# Nanobody substitutions against a small EDRK-rich factor-like protein

The nanobody covers a helical surface where lysines, arginines, glutamines and glutamate surround nonpolar isoleucine, valine and alanine side chains. This surface belongs to the target, a small EDRK-rich factor-like N-terminal domain-containing protein from Flavilitoribacter nigricans. All structures and binding changes here come from a computational model, not from measurements.

Target sequence: MAASAQTATPKVADRQVNQQKRIIKGAKDGEVSKKEAVRLERQQKRINRSKKRAKADGEVTKKERAKLHARQNKASRNIKRAKKNNN

Starting nanobody: QVQLQESGGGLVQPGGSLTLSCAASGYVFFLYAMGWFRQAPGKENEGVAAIGAVEGDTTYADSVKGRFTISRDNAKDTVYLRMNSLKPEDTAIYYCASPYFLSLDPSEYQYWGQGTQVTVSS

Predicted starting complex, target first:
Amino acid sequence: MAASAQTATPKVADRQVNQQKRIIKGAKDGEVSKKEAVRLERQQKRINRSKKRAKADGEVTKKERAKLHARQNKASRNIKRAKKNNN
Amino acid sequence: QVQLQESGGGLVQPGGSLTLSCAASGYVFFLYAMGWFRQAPGKENEGVAAIGAVEGDTTYADSVKGRFTISRDNAKDTVYLRMNSLKPEDTAIYYCASPYFLSLDPSEYQYWGQGTQVTVSS
């Protein structure tokens, strides 16, 4: 069902879940402060809104998908940095 | 280890009100979106209301807009559903659930409570 490449963003969605899990675990373990967790969560919400907008017009282009992954790449680096800053 | 426990269900007359509560444990609660779902006998599970992490942004099913209000208390790790102007068609088992992101789609939710019965009958 999610195999339709033109309307699905399964890799983006998997990364969203994985990044959210990283933020939650970091906060639970004390590696990510509450203030940092809020900032990271807001970034995830912006990515989710961008994903919804890209899907709302019925097709997700290669360019739109690449932009989402670029934003997720930056978010991944921000999560990693937040964990290092509090170790 | 994450647990969700609903309470506040019961029998109420049409036009009446109830407030459901959902207590969460084992959570970093403020980082989770929370949702209420309901299932009537012989019907599919449907999203009722959801509230987002951090900012507490909300979304509602069209069938409950203006009648139901979702809210959260991050200090008590609790989400609420205030239900006003109840109708017989609101009769269902109500479930509290938690996704990673704000949604009314039950397939995006991975933690679920046991349910609380709401019955609206004259």
């Amino acid at each position: 069902m999610a195999a339709s490449a033109q309307t699905a963003t399964p890799k983006v969605a998997d990364r969203q879940v994985n990044q959210q899990k990283r933020i939650i675990k970091g906060a639970k373990d004390g590696e990510v402060s509450k203030k940092e967790a809020v900032r990271l969560e807001r970034q995830q919400k912006r990515i989710n809104r961008s994903k919804k907008r890209a899907k709302a017009d019925g097709e997700v282009t290669k360019k739109e998908r690449a932009k989402l992954h670029a934003r997720q790449n930056k978010a991944s680096r921000n999560i990693k940095r937040a964990k290092k800053n509090n170790n | 280890q994450v647990q969700l426990q609903e309470s506040g269900g019961g029998l109420v007359q049409p036009g009446g009100s109830l407030t459901l509560s959902c207590a969460a444990s084992g959570y970093v609660f403020f980082l989770y979106a929370m949702g209420w779902f309901r299932q009537a006998p012989g019907k599919e599970n449907e999203g009722v209301a959801a509230i987002g992490a951090v900012e507490g942004d909300t979304t509602y099913a069209d069938s409950v807009k203006g009648r139901f209000t979702i809210s959260r208390d991050n200090a008590k790790d609790t989400v609420y559903l205030r239900m006003n102007s109840l109708k017989p068609e609101d009769t269902a088992i109500y479930y509290c659930a938690s996704p990673y992101f704000l949604s009314l789609d039950p397939s995006e939710y991975q933690y679920w409570g046991q349910g609380t019965q709401v019955t609206v009958s004259s």

Numbering runs sequentially along each chain, without an antibody scheme. The binder's CDR1 loop initially meets target Ile24, Ala37 and their neighbours, CDR2 faces Glu41, Arg42 and Lys45, and CDR3 lies near Val17 and Gln20. Each design is built on and compared with the template, the best sequence so far, which stays in place unless a change is stated.

## Design 1

Q: What does Leu31→Met + Tyr32→Asn do in CDR1?

A: Computed binding goes down sharply, and the model cannot place the binder reliably. In the template, Leu31 nestles against target Ile24, Ala37 and Glu41, with a backbone hydrogen bond to Gln20. Tyr32 also covers target Ile24. Flexible methionine and small, polar asparagine may shield this patch poorly, though their effects cannot be separated.

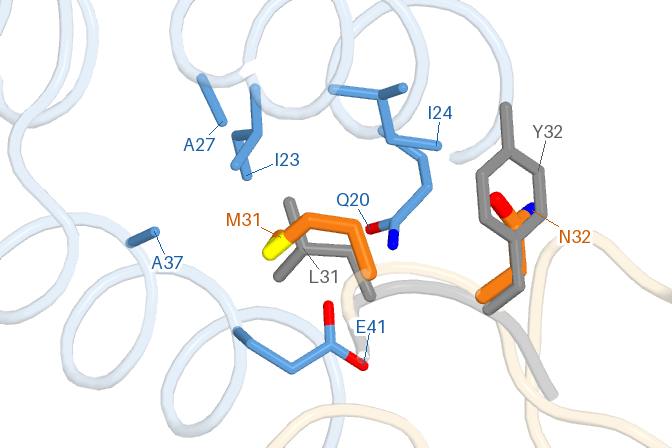
Leu31→Met + Tyr32→Asn near target Gln20, Ile24, Ala37 and Glu41, with old side chains gray, new ones orange and target residues blue. In every panel, a dashed line is a polar contact in that particular model; some don't hold up in repeat predictions, and the text doesn't count them.

## Design 2

Q: How does Phe30→Ser + Glu55→Asp fare?

A: It is far inferior by the score, with no dependable binding position. Serine lacks the ring that Phe30 lays against target Lys34, Ala37 and Val38. Aspartate keeps the charge that pairs Glu55 with target Arg42 and Lys45, but has less reach. Losing the ring seems the greater disruption.

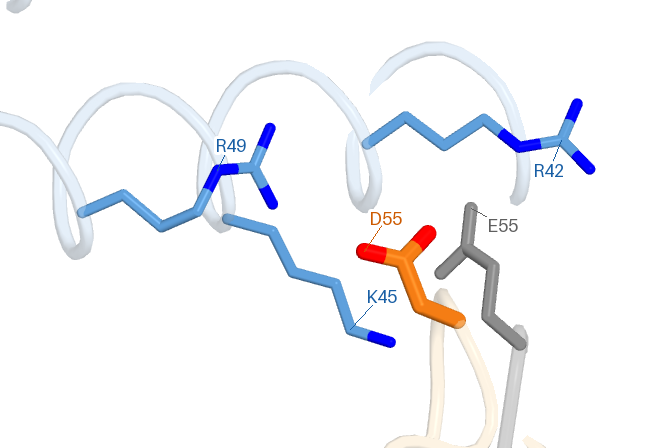
Glu55→Asp near target Arg42, Lys45 and Arg49, with the variant overlaid on the template's pose.

## Design 3

Q: What happens with Gly26→Ile in CDR1?

A: This substitution is predicted to boost binding, and Ile26 joins the template. Glycine only grazes target Lys28, and isoleucine makes no lasting contact. Binder Tyr27 now rests on target Lys28, while Phe30 leaves target Ala37. The benefit may be indirect, since a branched residue restricts a loop far more than glycine does.

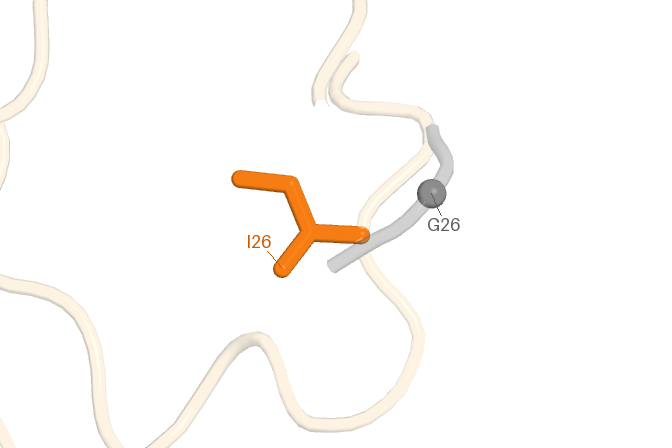
Gly26→Ile, with no target residue near enough to draw.

## Design 4

Q: What comes of Val54→Gln + Glu55→Asp in CDR2?

A: Computed binding holds about level. Gln54 keeps valine's contact with target Val38 but loses Glu41. Asp55 trades salt bridges to target Arg42 and Lys45 for a backbone hydrogen bond to Lys45. Gains elsewhere may compensate: binder Asp57 pairs with target Arg49, Phe30 regains target Ala37, and Leu31 reaches target Ile23.

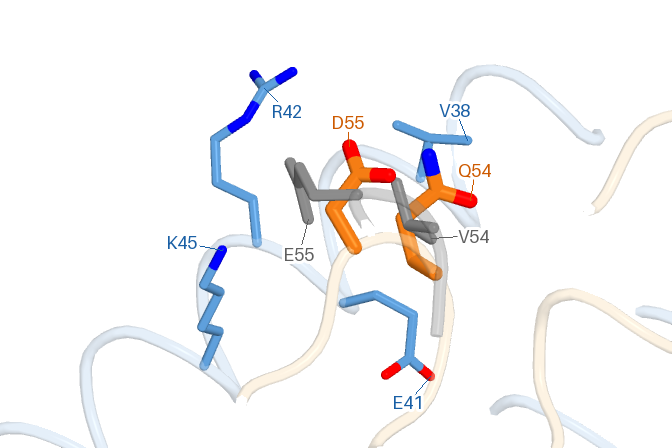
Val54→Gln + Glu55→Asp beside target Val38, Glu41, Arg42 and Lys45.

## Design 5

Q: How does Tyr27→Leu + Leu31→Phe compare?

A: It is expected to be a much weaker binder. Leu27 only brushes target Lys28, where tyrosine rested. Phe31 keeps the backbone bond to target Gln20 and still touches Ala37, but exchanges Ile24 and Glu41 for Ala27. Its flat ring may fit less well than branched leucine, although either substitution could contribute.

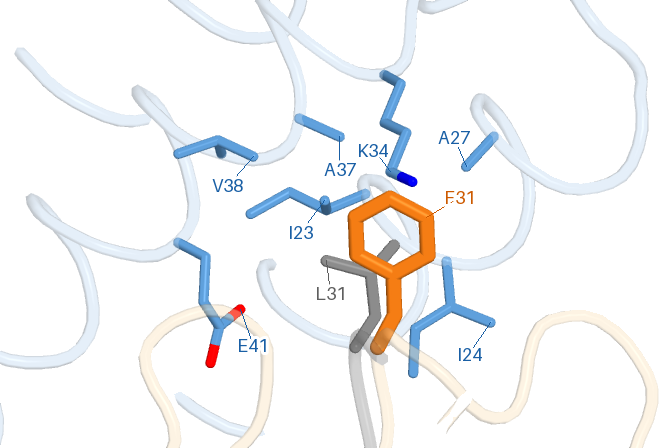
Leu31→Phe among target Ile23, Ile24, Ala27, Ala37 and Glu41.

## Design 6

Q: What is the effect of Tyr32→Glu + Val54→Trp?

A: The pair is predicted to diminish binding greatly, leaving the complex uncertain. Template Tyr32 covers target Ile24 and hydrogen-bonds to Lys28. Glutamate could suit the lysine, but makes a poor partner for isoleucine. Tryptophan may also crowd the space Val54 occupies beside target Val38 and Glu41.

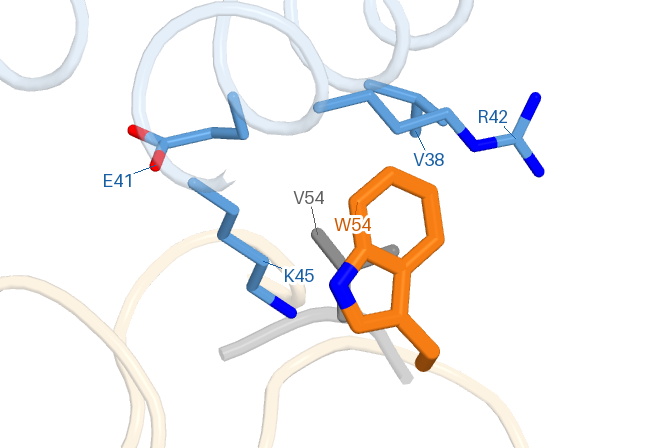
Val54→Trp near target Val38, Glu41, Arg42 and Lys45.

## Design 7

Q: Where does Leu31→Lys + Tyr32→Trp lead?

A: Computed binding goes down steeply, and no convincing arrangement emerges. Although target Glu41 is nearby, lysine brings a charge to where leucine meets target Ile24 and Ala37, and burying charge is costly. Tryptophan adds bulk and removes the tyrosine hydroxyl beside target Lys28. Either could upset the fit.

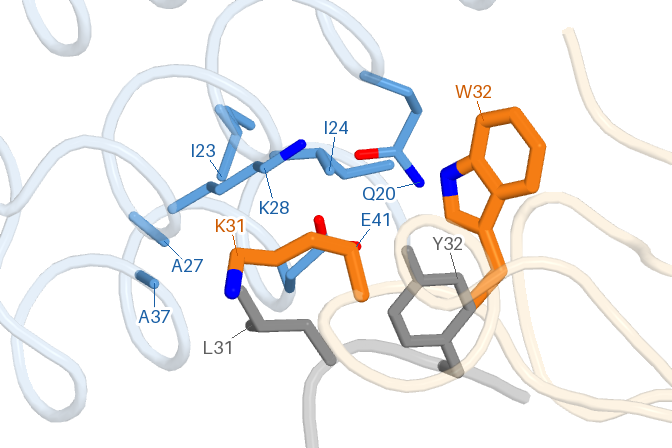
Leu31→Lys + Tyr32→Trp near target Ile24, Lys28, Ala37 and Glu41.

## Design 8

Q: What does Leu31→Met + Gly56→Ser do?

A: The design is inferior by the score. Met31 retains contact with target Ile24, Ala37 and Glu41 and adds Ile23, but the backbone bond to Gln20 disappears. Neither glycine nor serine at binder position 56 engages the target steadily. The lost bond is a plausible cause, though serine could also alter CDR2's shape.

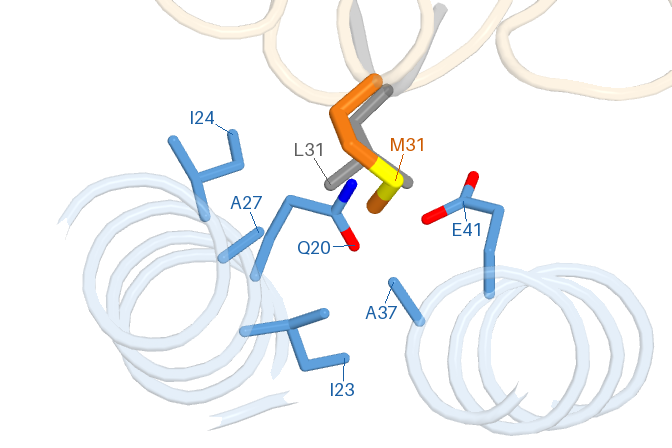
Leu31→Met beside target Gln20, Ile23, Ile24, Ala37 and Glu41.

## Design 9

Q: How does Phe30→Trp + Glu55→Asp turn out?

A: A stronger binder is expected, and both substitutions enter the template. Phe30 touched only target Lys34, whereas tryptophan's broader ring also spans Ala37 and Val38. Asp55 preserves the salt bridges to target Arg42 and Lys45. Wider nonpolar coverage is a reasonable explanation, but tryptophan is not tested alone.

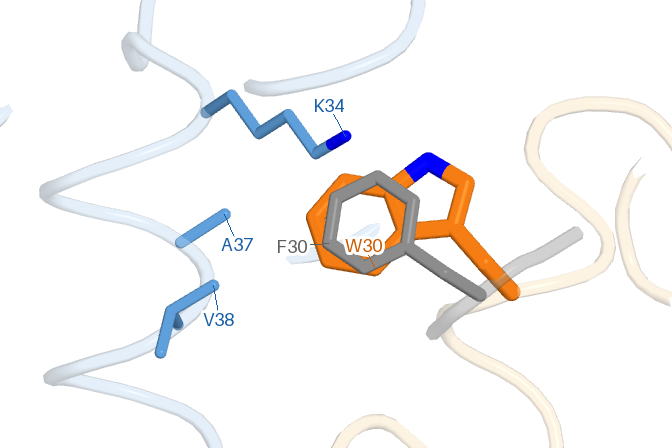
Phe30→Trp against target Lys34, Ala37 and Val38.

## Design 10

Q: What follows from Ala53→Trp + Asp105→Gly?

A: This is far inferior by the score, and the binder's placement becomes unreliable. Ala53 sits against target Glu41 and its backbone hydrogen-bonds to Lys45, so there may be no room for tryptophan. Binder Asp105 has no stable target contact, but glycine there could loosen CDR3.

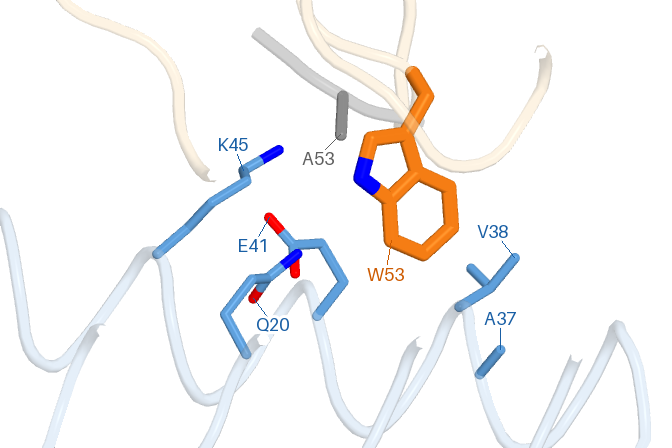
Ala53→Trp near target Ala37, Val38, Glu41 and Lys45.

## Design 11

Q: What happens to CDR2 with Asp55→Phe + Asp57→Ser?

A: Predicted binding is essentially unchanged. Both aspartates' salt bridges vanish, but Phe55 spreads across target Val38, Glu41, Arg42 and Lys45, and Ser57 hydrogen-bonds to Lys45. Binder Ala53 loses its contacts, and Leu31 leaves target Ala37. Long charged side chains have nonpolar stems, so covering them may offset these losses.

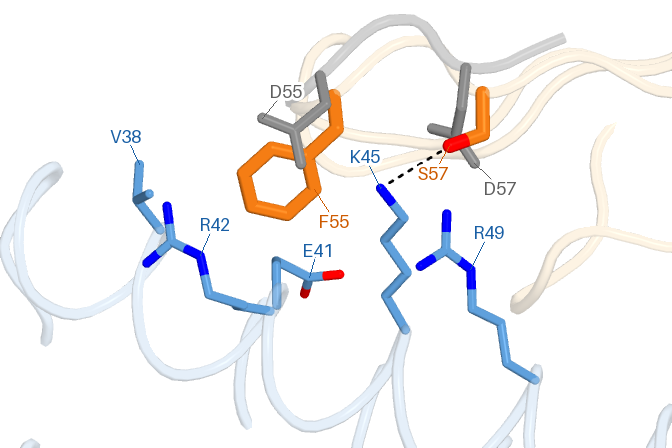
Asp55→Phe + Asp57→Ser beside target Val38, Glu41, Arg42, Lys45 and Arg49.

## Design 12

Q: How does Tyr32→His + Tyr100→Ser compare?

A: The score rates it about equal to the template. Histidine's ring maintains the contact with target Ile24. In CDR3, Ser100 still touches target Val17 and Gln20 but no longer reaches Lys21 or Ile24. The contacts do not explain why this loss is tolerated.

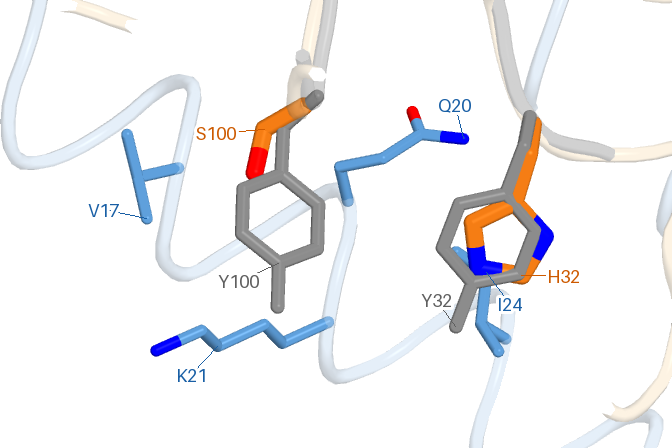
Tyr32→His + Tyr100→Ser near target Val17, Gln20, Lys21 and Ile24.

## Design 13

Q: What does Asp57→Asn + Tyr100→His do?

A: Computed binding goes down heavily, without a trustworthy model of the complex. Asparagine removes the charge paired with target Lys45, and histidine shrinks the ring lying along target Val17, Gln20, Lys21 and Ile24. Yet serine was tolerated at each position in other pairings, so neither charge nor size alone explains this result.

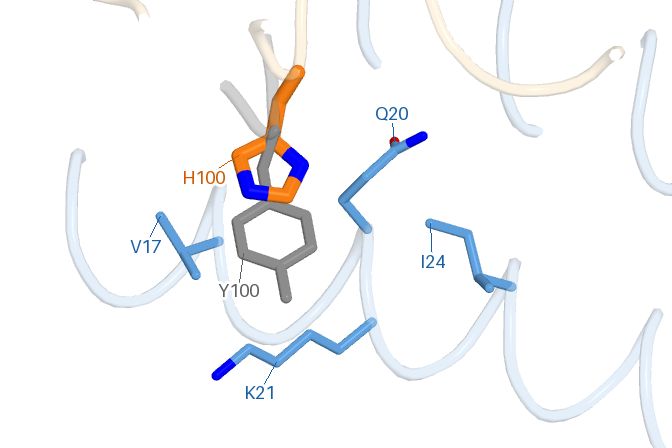
Tyr100→His near target Val17, Gln20, Lys21 and Ile24.

## Design 14

Q: What comes of Pro99→Ala + Phe101→Tyr in CDR3?

A: Computed binding goes up, and the template takes both substitutions. Tyr101 keeps phenylalanine's contacts with target Gln16 and Asn48 and adds Val17; its hydroxyl may suit these partly polar surroundings. Position 99 stays clear of the target, but removing proline could let the loop settle differently. Binder Leu31 gains target Ile23, while Trp30 loses target Val38 and Asp55 its bridge to target Arg42. The credit cannot be divided.

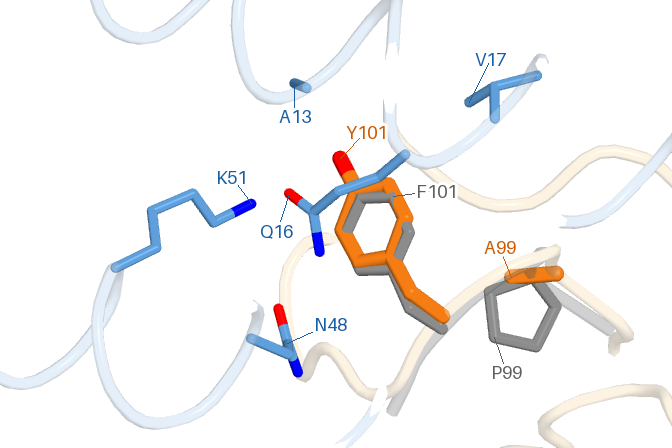
Pro99→Ala + Phe101→Tyr near target Gln16, Val17 and Asn48.

## Design 15

Q: How does Leu31→Asn + Tyr101→Thr fare?

A: A far weaker binder is expected, with no well-defined docking position. Asparagine is near leucine in size, but its polar amide is ill suited to target Ile23, Ile24 and Ala37. Threonine probably cannot span target Gln16, Val17 and Asn48 as tyrosine does.

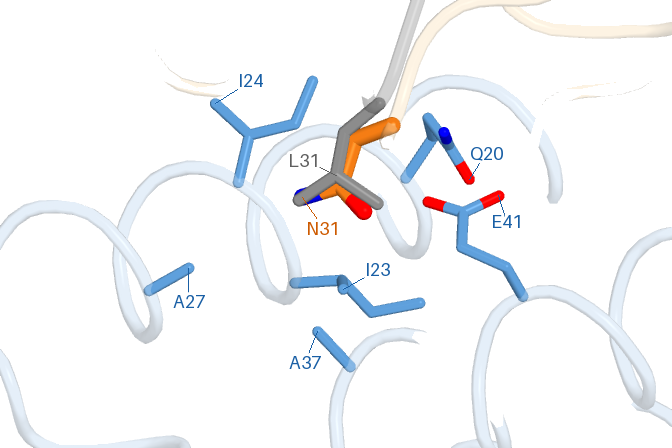
Leu31→Asn near target Gln20, Ile23, Ile24, Ala37 and Glu41.

## Design 16

Q: What is the effect of Trp30→Tyr + Ala99→Gly?

A: Computed binding hardly moves. Tyr30 holds target Lys34 but gives up Ala37, and Gly99, like alanine, makes no steady contact. Binder Val28 gains target Ala27, while Asp57 loses its bridge to target Lys45 and Tyr101 leaves target Asn48. Position 30 appears to accept a different aromatic ring.

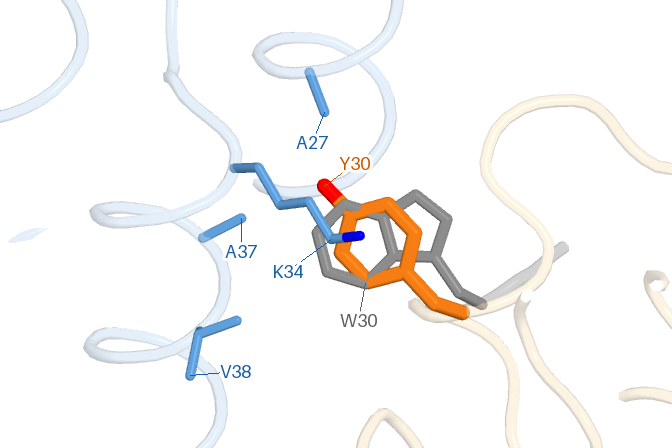
Trp30→Tyr beside target Ala27, Lys34, Ala37 and Val38.

## Design 17

Q: Where does Leu31→Ala + Tyr100→Phe lead?

A: It is predicted to diminish binding substantially. Ala31 retains the backbone bond to target Gln20 and touches Ile24, but loses Ile23, Ala37 and Glu41. Phe100 preserves tyrosine's contacts, though Tyr101 slips from target Asn48. The space left by leucine is the likelier cause, suggesting that the backbone bond alone is insufficient.

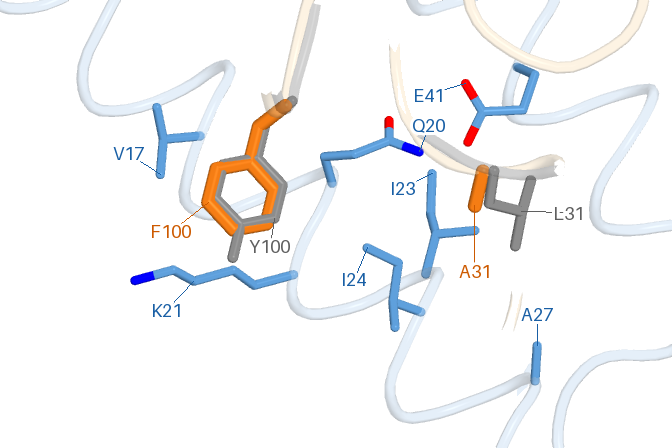
Leu31→Ala + Tyr100→Phe near target Val17, Gln20, Ile23, Ile24 and Glu41.

## Design 18

Q: What happens with Leu31→Phe + Tyr101→Phe?

A: By the score, it is greatly inferior. Phe31 touches the same side chains as leucine but loses the backbone bond to target Gln20. Phe101 exchanges target Val17 for Gln20 and Gln44, and binder Leu102 loses its backbone bond to target Asn48. New bonds from binder Asp55 and Tyr100 do not compensate. Since Phe31 kept its bond in design 5, poor shape is a more consistent suspect, though removing tyrosine's hydroxyl may contribute.

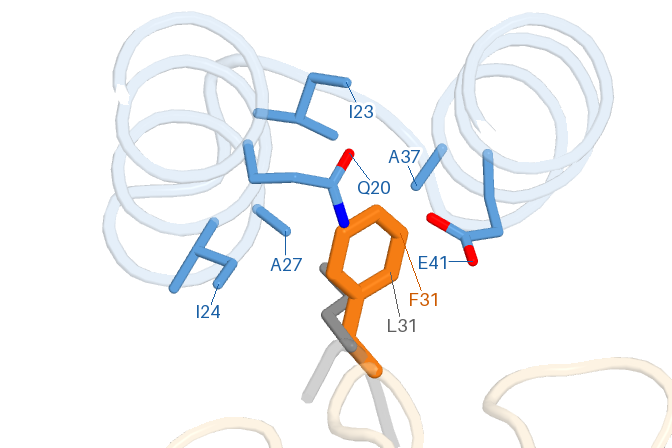
Leu31→Phe among target Gln20, Ile23, Ile24, Ala37 and Glu41.

## Design 19

Q: What does Tyr27→Met do in CDR1?

A: Predicted binding stays about the same. Methionine lies against target Lys28 as tyrosine does, suggesting that this contact needs reach and nonpolar surface but no ring.

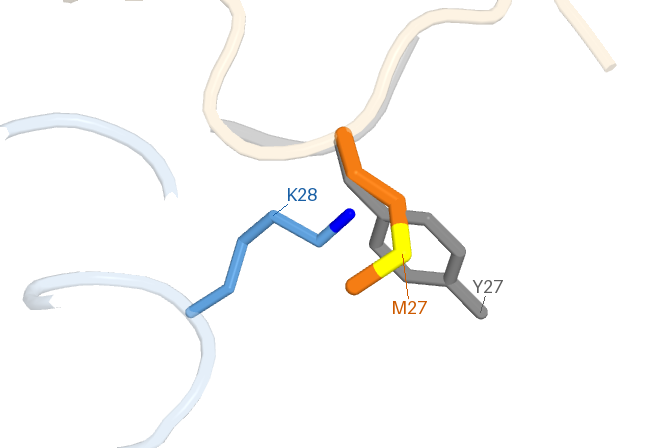
Tyr27→Met beside target Lys28.

## What this target wants from a binder

Design 14 is the best overall, carrying Gly26→Ile + Phe30→Trp + Glu55→Asp + Pro99→Ala + Phe101→Tyr. It is far superior to the start by the score, and its interface is modelled with confidence.

Final nanobody: QVQLQESGGGLVQPGGSLTLSCAASIYVFWLYAMGWFRQAPGKENEGVAAIGAVDGDTTYADSVKGRFTISRDNAKDTVYLRMNSLKPEDTAIYYCASAYYLSLDPSEYQYWGQGTQVTVSS

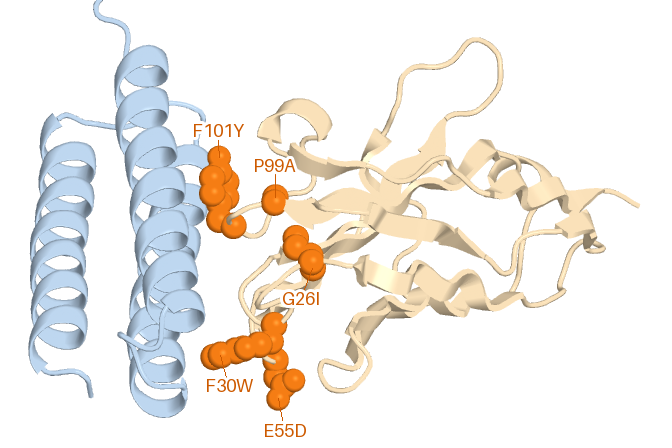
The final complex, with the target pale blue, the binder pale orange and side chains that differ from the start as orange spheres.

The predictions favor keeping binder Leu31, which fits among target Ile23, Ile24, Ala37 and Glu41 while its backbone bonds to Gln20. Every design replacing it fares worse, although each includes another substitution. Around it, they favor an aromatic residue at binder position 30 over target Lys34 and Ala37, tyrosine or histidine at 32 against target Ile24, and tyrosine or methionine at 27 along target Lys28. Ile26 helps, apparently indirectly.

In CDR3, the favored pairing is Ala99 with Tyr101, whose ring meets target Gln16, Val17 and Asn48. Binder Tyr100 makes broad contacts, yet serine can replace it in one pairing. In CDR2, compact Ala53 and Val54 fit against target Glu41, and Asp57 pairs with target Lys45 and Arg49, although neutral residues at 55 and 57 can score comparably.

Judging from paired substitutions, the predictions argue against tryptophan at binder positions 53 or 54, small polar residues at 30 or 101, and changes to the size, shape or polarity of Leu31.